Nanobody substitutions at the surface of a Verrucomicrobiales S1-like domain

The target is an S1-like domain-containing protein from Verrucomicrobiales, possibly one domain of it: MPKKSSISESDQIIGKAIIIEQLTESIVRASLPNGKIIHAHLPLKIKDKTTLTIGECILVRMNPYDFSRGRIIIDE

The starting nanobody, numbered sequentially and not by an antibody scheme: QVQLQESGGGLVQAGSSLRLACAATGSLSDFLRLGWYRQAPGKQRGMVAIIVSESITLYADSVKGRFTISRDNAKNTVYLQMNSLKPEDTATYYCHAREYRLDGYTLSSIDYWGQGTQVTVSS

Structure prediction before any mutation:
């Protein structure tokens, strides 16, 4: 049986989130549907991207053991 | 089922502009990544620009500053404004859509491709 401490891509959680604040060039705060606030980051390959809009809905990939952080799904 | 139809290609002189359009028809989810890819003879198909949601965009380094992707969600149409065209931009340009489907915690995607439109830039 699989170990709970071992995380694969199939174990990650995908959620919808709304951008509420841009913190850096690559990190935003976003709100999940239940109101939880997460820190979401842009993938490194779009690090020169600067066009993020407050109120925009995005898909984020999250570790089920750390819901405070997520990766914004852009090119997957 | 989604269908993509490109238009706007042609033969132009270097330094000219072209605007490509791609109309998406069929049942579409709210999470649709749209984009443009291109393939020159003897090369693999490569990303030119993608647009996610309303404003998040990504460009290939070779076109950044010259090309602009935009979308009109009311018409389900994506555009590629191509300025300052160069001979190395010569390629077949393909519209691409990736439809994301979220089922519980599982993300899947379906890719749709247009038939392609030729852009030829003469020196």
């Amino acid at each position: 049986m699989p170990k709970k401490s071992s995380i694969s891509e199939s174990d990650q959680i995908i959620g919808k989130a709304i951008i509420i604040e841009q913190l850096t060039e690559s990190i935003v705060r976003a709100s999940l549907p239940n109101g939880k606030i997460i820190h979401a980051h842009l993938p490194l390959k779009i690090k020169d991207k600067t066009t993020l809009t407050i109120g925009e809905c995005i898909l984020v990939r999250m570790n089920p053991y750390d819901f405070s952080r997520g990766r914004i799904i852009i090119d997957e | 089922q989604v269908q993509l139809q490109e238009s706007g290609g042609g033969l132009v002189q270097a330094g000219s502009s072209l605007r490509l359009a791609c109309a998406a028809t069929g049942s579409l989810s709210d999470f649709l990544r749209l984009g443009w890819y291109r393939q020159a003879p003897g090369k693999q198909r490569g990303m030119v620009a993608i647009i996610v949601s309303e404003s998040i965009t990504l460009y290939a380094d070779s076109v950044k500053g010259r090309f602009t992707i935009s979308r009109d969600n009311a018409k389900n149409t994506v555009y590629l404004q191509m300025n300052s065209l160069k001979p190395e931009d010569t390629a077949t340009y393909y519209c691409h859509a990736r439809e994301y489907r979220l089922d519980g915690y599982t993300l899947s995607s379906i890719d749709y491709w247009g038939q392609g439109t030729q852009v030829t830039v003469s020196s």

All structures and binding effects here are computed predictions, not experimental findings.

Carrying Ser53Gly+Ser55Asn+Leu58Gln, the binder is predicted to interact with the target more weakly than the starting design does. All three substitutions lie in CDR2. Neither design settles into a reliable pose, so contacts cannot explain the difference. The start remains the incumbent, the best design so far and the base for the next.

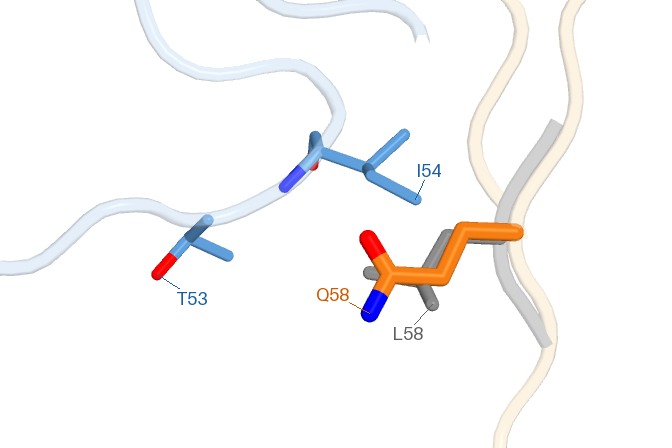
Leu58Gln overlaid near target Thr53 and Ile54, with the old side chain gray, the new one orange and target residues blue. Here and below, any dashes link polar atoms that lie close in one sampled model; the text follows the consensus of the predictions, so the two can differ.

Under Arg33Tyr+Thr57Trp, interaction with the target is expected to be disfavoured. Aromatic rings replace a positive charge in CDR1 and a small polar side chain in CDR2. The binder's placement is still uncertain, which leaves the cause open, and neither substitution is kept.

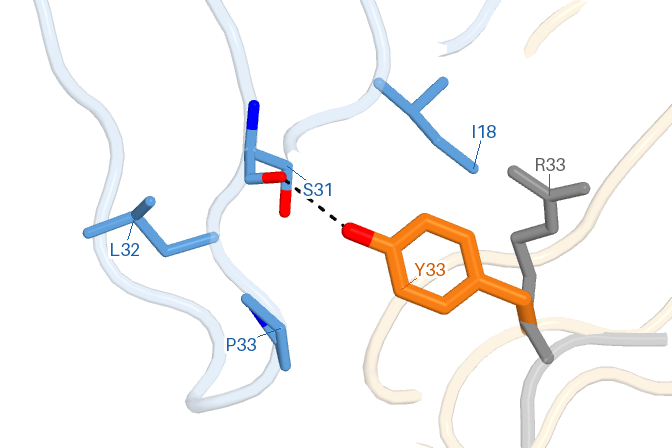
Arg33Tyr overlaid near target Ile18, Ser31, Leu32 and Pro33.

Introduced into the incumbent, Leu102Ile+Leu107Lys produces a predicted gain in binding. With these CDR3 substitutions the binder takes up a defined pose, in which Lys107 rests against target Ser10 and Ile102 grazes target Ile14, Gly15, Lys16 and Leu59. Lysine may suit the polar, acidic stretch around target Ser10 better than leucine, though this design cannot apportion the credit. It becomes the incumbent.

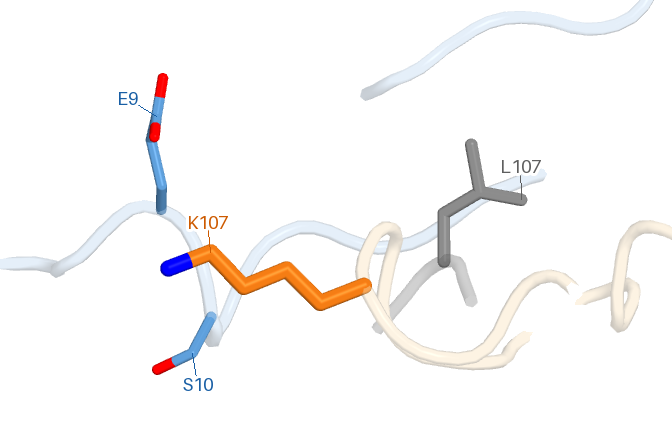
Leu107Lys overlaid near target Glu9 and Ser10.

The bottom line on Gly104Gln is improved predicted binding. In CDR3, Gly104 makes a main-chain hydrogen bond with the backbone of target Ile14, whereas Gln104 only brushes target Gln12, Ile13 and Ile14. Those local contacts do not explain the gain. Over in CDR2, however, the backbone of Glu54 gains a hydrogen bond to target Glu56, so the benefit may be indirect. Gln104 is carried forward.

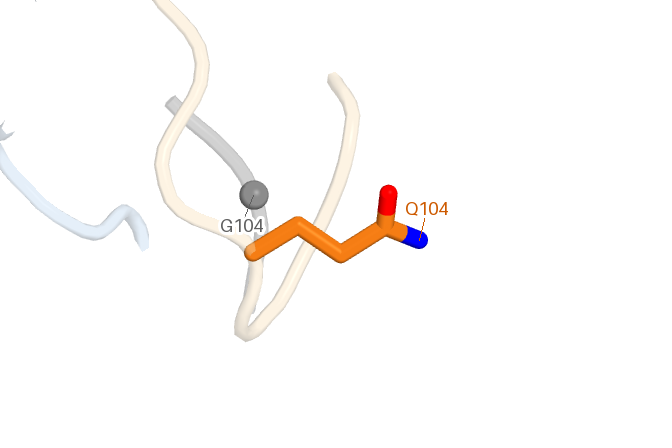
Gly104Gln, with no target residue near enough to draw.

With Thr57Lys, the binder forms a far weaker modelled interaction than the incumbent. The backbone of Thr57 in CDR2 hydrogen-bonds to target Thr50, while Lys57 loses that bond and merely skims target Lys49. Binder Ser53 and Glu54 also lose contacts with target Glu56. A long, positive side chain near a target lysine may unsettle this part of the loop. Thr57 stays.

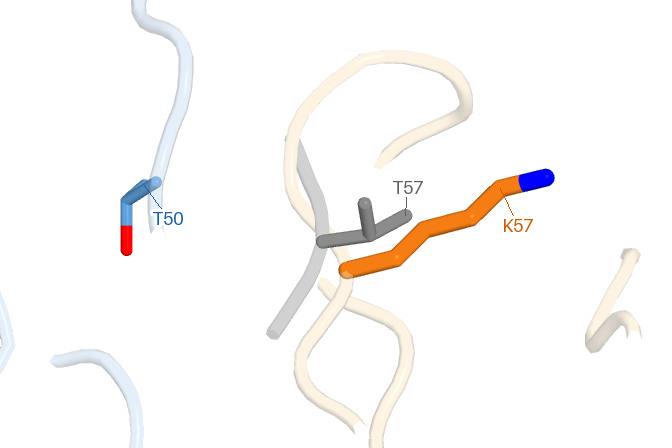
Thr57Lys beside target Thr50.

Under Thr57Arg, binding is predicted to be disfavoured. The bond to target Thr50 again disappears, and Arg57 finds no lasting partner. Binder Ile56 moves from target Glu56 to Thr50 and Ile74, and binder Ser55 loses its bond to target Thr53. Target Lys49 loses the packing of binder Leu58 and now lies near the like charge of binder Lys64. The two results suggest that compact, branched threonine helps hold the CDR2 backbone in position, and it is retained.

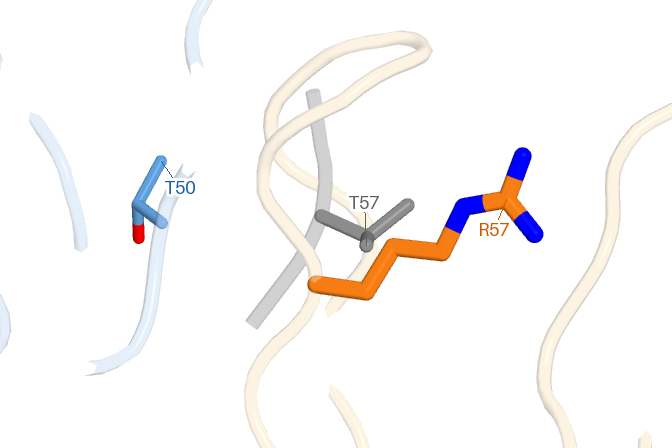
Thr57Arg beside target Thr50.

Added to the incumbent, Leu58Lys+Tyr105Leu+Lys107Leu produces a large predicted loss in binding. In the incumbent, Leu58 of CDR2 nestles among target Ile46, Lys49, Ile74 and Asp75, Tyr105 of CDR3 lies against target Asp11, Ile13 and Pro64, and Lys107 meets target Ser10. The variant has no dependable pose and is dropped. With three contact points altered together, none can be singled out.

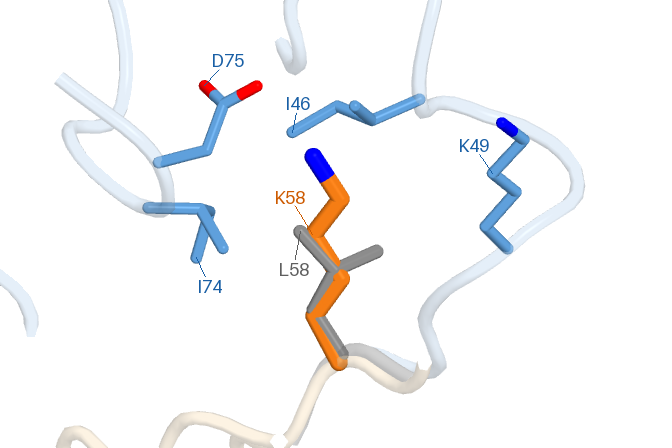
Leu58Lys overlaid among target Ile46, Lys49, Ile74 and Asp75.

The verdict on Lys107Leu alone is much poorer predicted binding. The restored leucine lies against target Ile14 instead of Ser10. In CDR2, Ile50, Ser53 and Leu58 lose their packing with target Asp75, Glu56 and Ile74 respectively. A hydrophobic residue here plausibly draws CDR3 toward a different patch at the expense of the wider interface. This design isolates the value of Lys107, which stays.

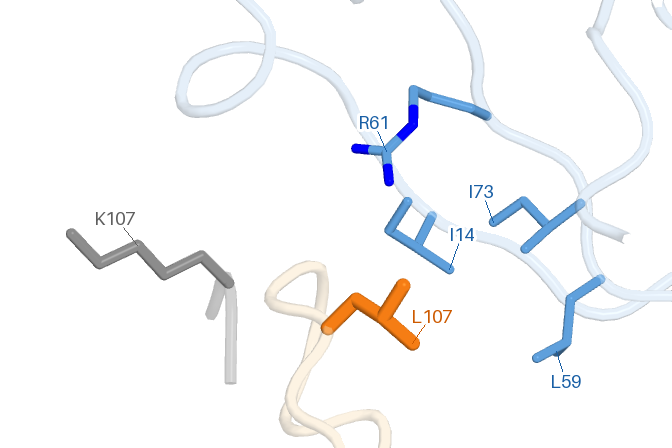
Lys107Leu overlaid near target Ile14, Leu59, Arg61 and Ile73.

Carrying Ser55Ile+Tyr100Ile, the binder is expected to engage the target far more weakly than the incumbent. Ser55 in CDR2 hydrogen-bonds to target Thr53 and Glu56, while Tyr100 in CDR3 covers target Ile14, Leu59 and Ile73 and bonds to the backbone of target Glu76. Isoleucine offers neither a hydroxyl nor a broad ring, and either loss could be why no clear pose emerges. The incumbent stands.

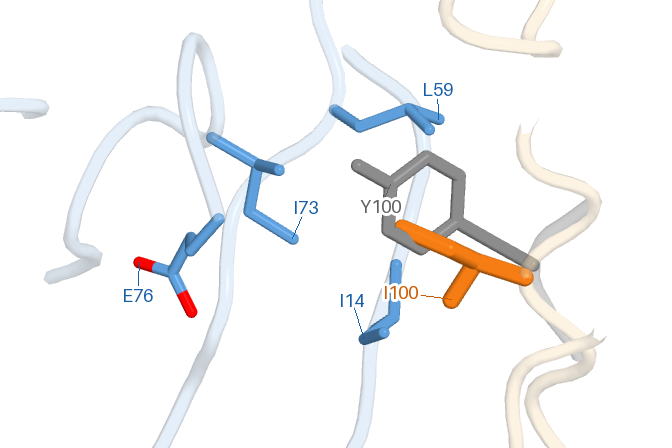
Tyr100Ile overlaid among target Ile14, Leu59, Ile73 and Glu76.

Under Leu58Lys+Tyr105Leu, the modelled interaction is strongly disfavoured. The pose becomes uncertain even with Lys107 in place. Lys58 would bring a charge between target Ile46 and Ile74, close to target Lys49, and Leu105 would remove the flat ring that meets target Ile13 and Pro64. Either could be responsible, and both are discarded.

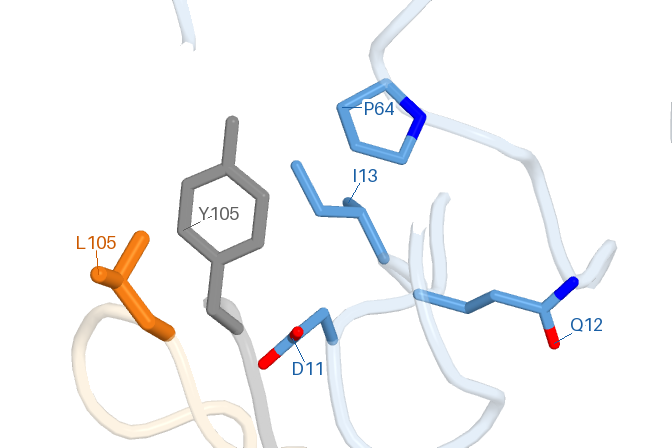
Tyr105Leu overlaid near target Asp11, Gln12, Ile13 and Pro64.

Introduced into the incumbent, Arg98Lys+Tyr105Lys produces a large loss in computed binding. Arg98 in CDR3 leans on target Glu76 and hydrogen-bonds to its backbone. Lysine keeps the charge but has a less extensive hydrogen-bonding group, and at binder position 105 it replaces a packed ring with a flexible chain. The variant cannot be placed reliably and is set aside. Every design that replaces Tyr105 fares badly, although none changes it alone.

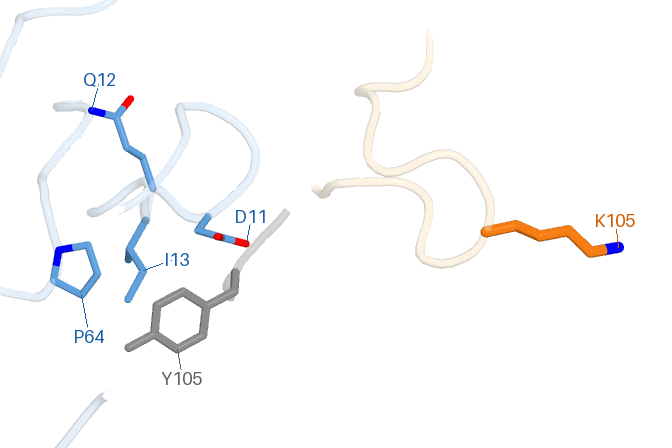
Tyr105Lys overlaid near target Asp11, Gln12, Ile13 and Pro64.

For Arg33Glu+Thr57Ser, the bottom line is far poorer predicted binding. Arg33 in CDR1 hydrogen-bonds to the backbone of target Ile74 and Glu76. Glutamate cannot donate such bonds and would face an acidic stretch of the target. That is a likely reason why no stable placement is found, but Ser57 may also loosen the backbone that bonds to target Thr50. Neither is adopted.

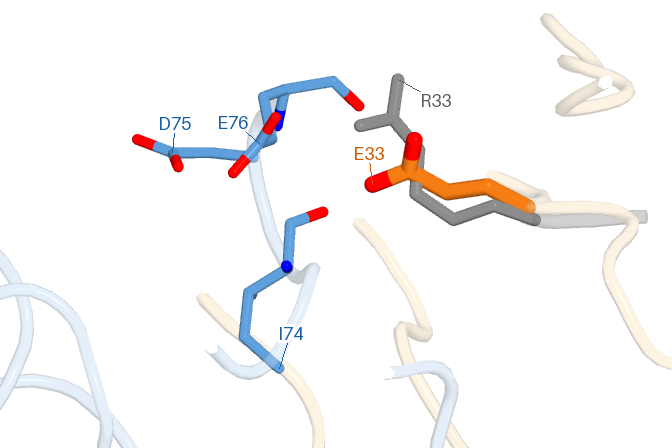
Arg33Glu overlaid near target Ile74, Asp75 and Glu76.

With Glu54Gln+Tyr100Phe, the binder forms a far stronger predicted interaction than the incumbent. Gln54 keeps the backbone hydrogen bond to target Glu56 while removing a negative charge beside it. Phe100 still covers target Ile14, Leu59 and Ile73, without the tyrosine's bond to target Glu76. Binder Leu32 in CDR1 now settles against target Lys16, Cys57 and Leu59, though binder Ser55 lets go of target Thr53. Relief of charge repulsion and better hydrophobic packing could both contribute. The pair joins the incumbent.

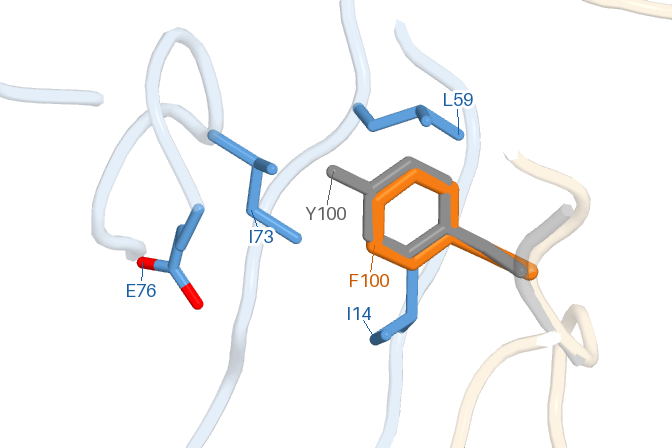
Tyr100Phe among target Ile14, Leu59, Ile73 and Glu76.

Under Ile50Leu+Ile102Gln, interaction with the target is predicted to be disfavoured. Leu50 in CDR2 touches target Asp75 as isoleucine does. Ile102, however, sits against target Ile14 and Lys16, and Gln102 hardly reaches the former. CDR1 also rearranges: Asp30 gains a salt bridge to target Lys16 and Phe31 meets target Ile14, but binder Leu32 loses its packing. The new contacts apparently do not repay the lost ones, and the incumbent is unchanged.

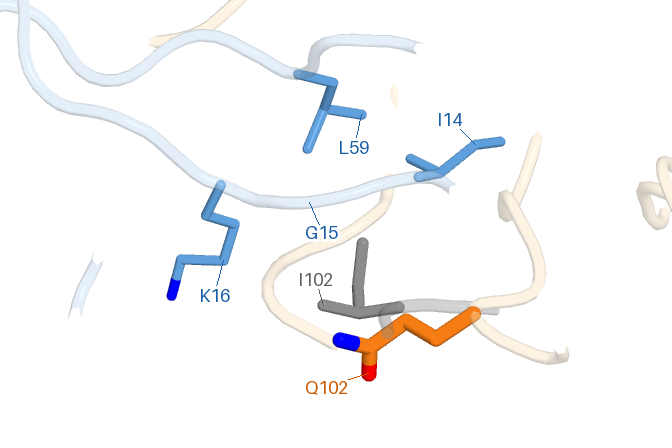
Ile102Gln near target Ile14, Gly15, Lys16 and Leu59.

Placed in the incumbent, Leu32Trp+Gln54Glu produces a steep fall in predicted binding. No well-defined pose remains. Tryptophan may be too bulky for the space that binder Leu32 fills against target Lys16, Cys57 and Leu59, and Glu54 restores the negative charge near target Glu56. The two effects cannot be separated, and both substitutions are rejected.

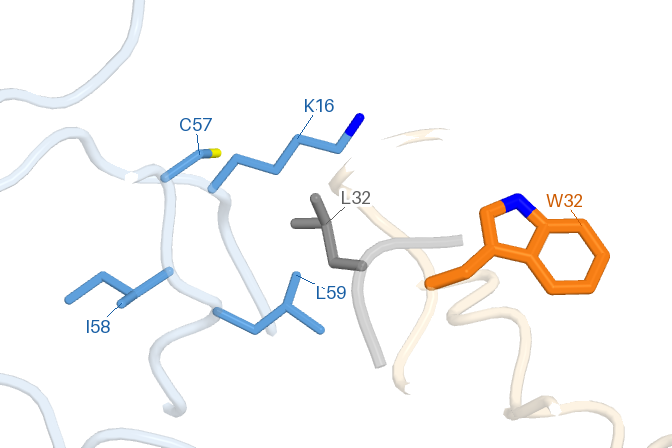
Leu32Trp overlaid near target Lys16, Cys57, Ile58 and Leu59.

The verdict on Phe100Asn+Thr106Trp is poorer modelled binding. The small, polar Asn100 keeps target Leu59 but loses Ile14 and Ile73, while Trp106 in CDR3 contacts target Ile14 as threonine does. Binder Arg33 gains packing with target Asp75, but binder Arg98 loses its packing with target Glu76, and binder Asp103 its main-chain bond to target Ile14. Uncovering the hydrophobic patch is a plausible cost, although the tryptophan may share the blame. The design is not kept.

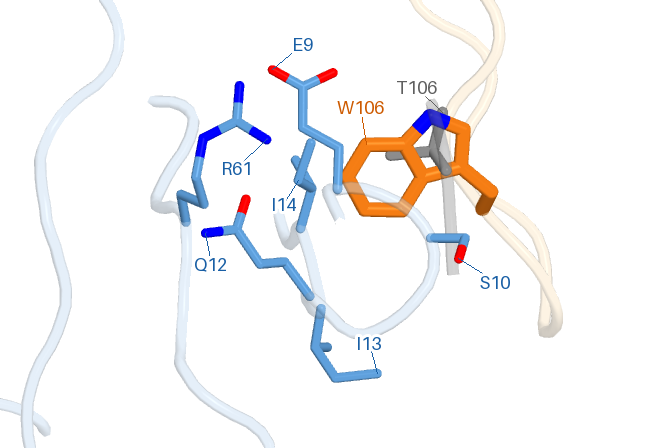
Thr106Trp near target Glu9, Ser10, Gln12, Ile13, Ile14 and Arg61.

Carrying Ser53Ile+Ser55Asn+Arg101Lys, the binder is predicted to hold the target far more weakly than the incumbent. Both CDR2 serines hydrogen-bond to target Glu56, and Ser53 also bonds to the backbone of target Cys57. Ile53 instead presses against target Cys57, Ile58 and Leu59, and Asn55 scarcely meets target Glu56. Position 101 in CDR3 only grazes target Ile14 with either residue. The pose shifts, costing binder Gln54 its backbone bond and binder Leu32 part of its packing. The small hydroxyl side chains seem to fix CDR2 in a way that added bulk cannot, and the incumbent stays.

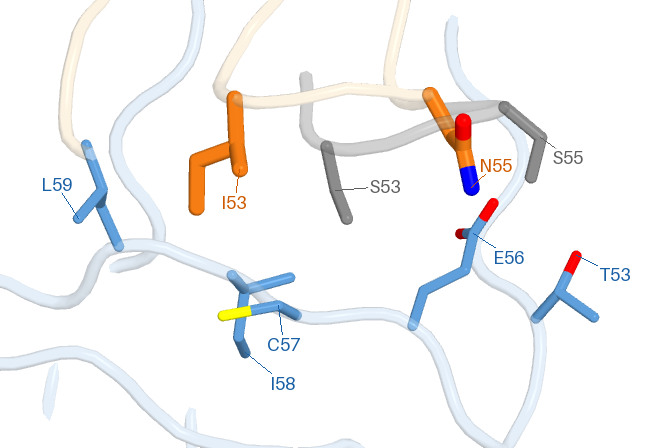
Ser53Ile and Ser55Asn near target Thr53, Glu56, Cys57, Ile58 and Leu59.

Under Phe31Ile+Glu99Asp+Asp103Phe, interaction with the target is expected to be favoured. Positions 31 in CDR1 and 99 in CDR3 have no persistent target contact before or after. Phe103 in CDR3 keeps the main-chain bond to target Ile14 and adds packing against target Gly15, Leu32, Pro33 and Met62, a largely nonpolar surface better suited to a ring than to a carboxylate. Binder Ile50 and Ile102 gain contact with target Ile74 and Gly15 respectively, and binder Thr57 bonds to target Thr50, while binder Thr106 leaves target Ile14. Phe103 is the likeliest contributor but is not tested alone. All three enter the incumbent.

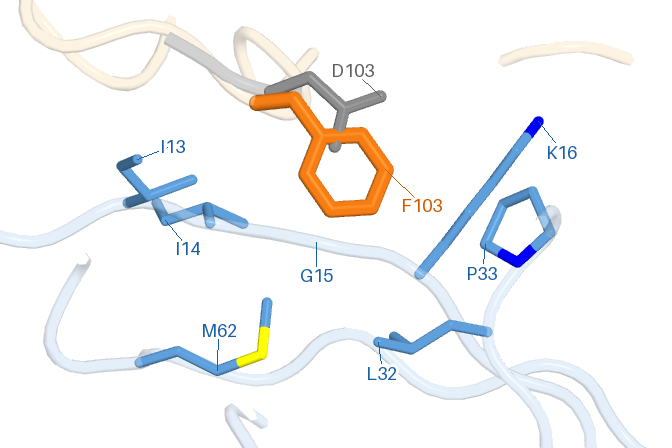
Asp103Phe near target Ile14, Gly15, Leu32, Pro33 and Met62.

Introduced into the incumbent, Ser53Thr+Ile56Lys produces a large predicted loss in binding. Threonine keeps a hydroxyl, but its extra methyl may crowd the close fit of Ser53 against target Glu56 and Cys57. Ile56, also in CDR2, rests on target Leu52 and Glu56, and lysine would trade that branched nonpolar surface for a charge. Despite the chance of pairing with the target glutamate, no trustworthy pose results, and the design is discarded.

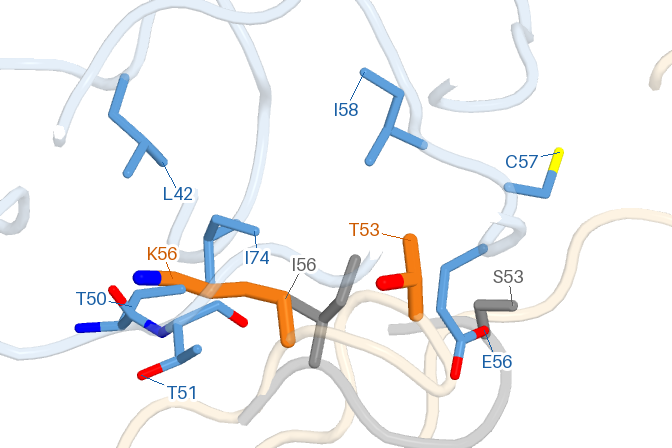
Ile56Lys and Ser53Thr overlaid near target Leu42, Thr50, Thr51, Glu56, Cys57, Ile58 and Ile74.

The best design overall carries Phe31Ile+Glu54Gln+Glu99Asp+Tyr100Phe+Leu102Ile+Asp103Phe+Gly104Gln+Leu107Lys. It has a confidently modelled interface and is predicted to bind far better than the start.

Its sequence is: QVQLQESGGGLVQAGSSLRLACAATGSLSDILRLGWYRQAPGKQRGMVAIIVSQSITLYADSVKGRFTISRDNAKNTVYLQMNSLKPEDTATYYCHARDFRIFQYTKSSIDYWGQGTQVTVSS

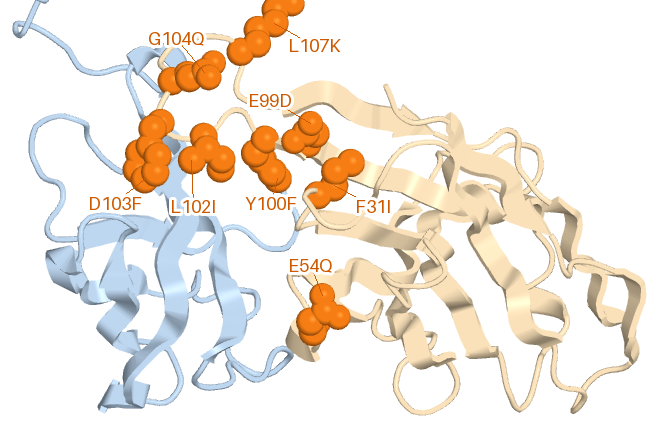
The whole final complex, with the target pale blue, the binder pale orange and side chains that differ from the start as orange spheres.

The predictions favour a CDR3 that covers the target's nonpolar patches with aromatic rings: Phe100 on target Ile14, Leu59 and Ile73, Phe103 on target Leu32, Pro33 and Met62, and Tyr105 on target Ile13 and Pro64. Single substitutions support glutamine over glycine at binder position 104 and lysine over leucine at 107, although neither is a main contact in the final complex. In CDR2, they favour serines at 53 and 55 and a neutral residue at 54 around target Glu56, threonine at 57, and aliphatic side chains at 50, 52, 56 and 58. Binder Leu32 fits against target Lys16, Cys57 and Leu59, binder Arg33 and Arg98 bond to the backbone of the target's acidic end, and framework Asp61 pairs with target Lys49.

The predictions argue against long positive side chains at binder positions 56 to 58, negative charge at 33 or 54, extra bulk at 32, 53 or 55, a polar replacement for Ile102, and loss of the ring at 100 or 105. Of these cautions, only the one at position 57 rests on single substitutions, and the others are inferred from designs that change several residues together.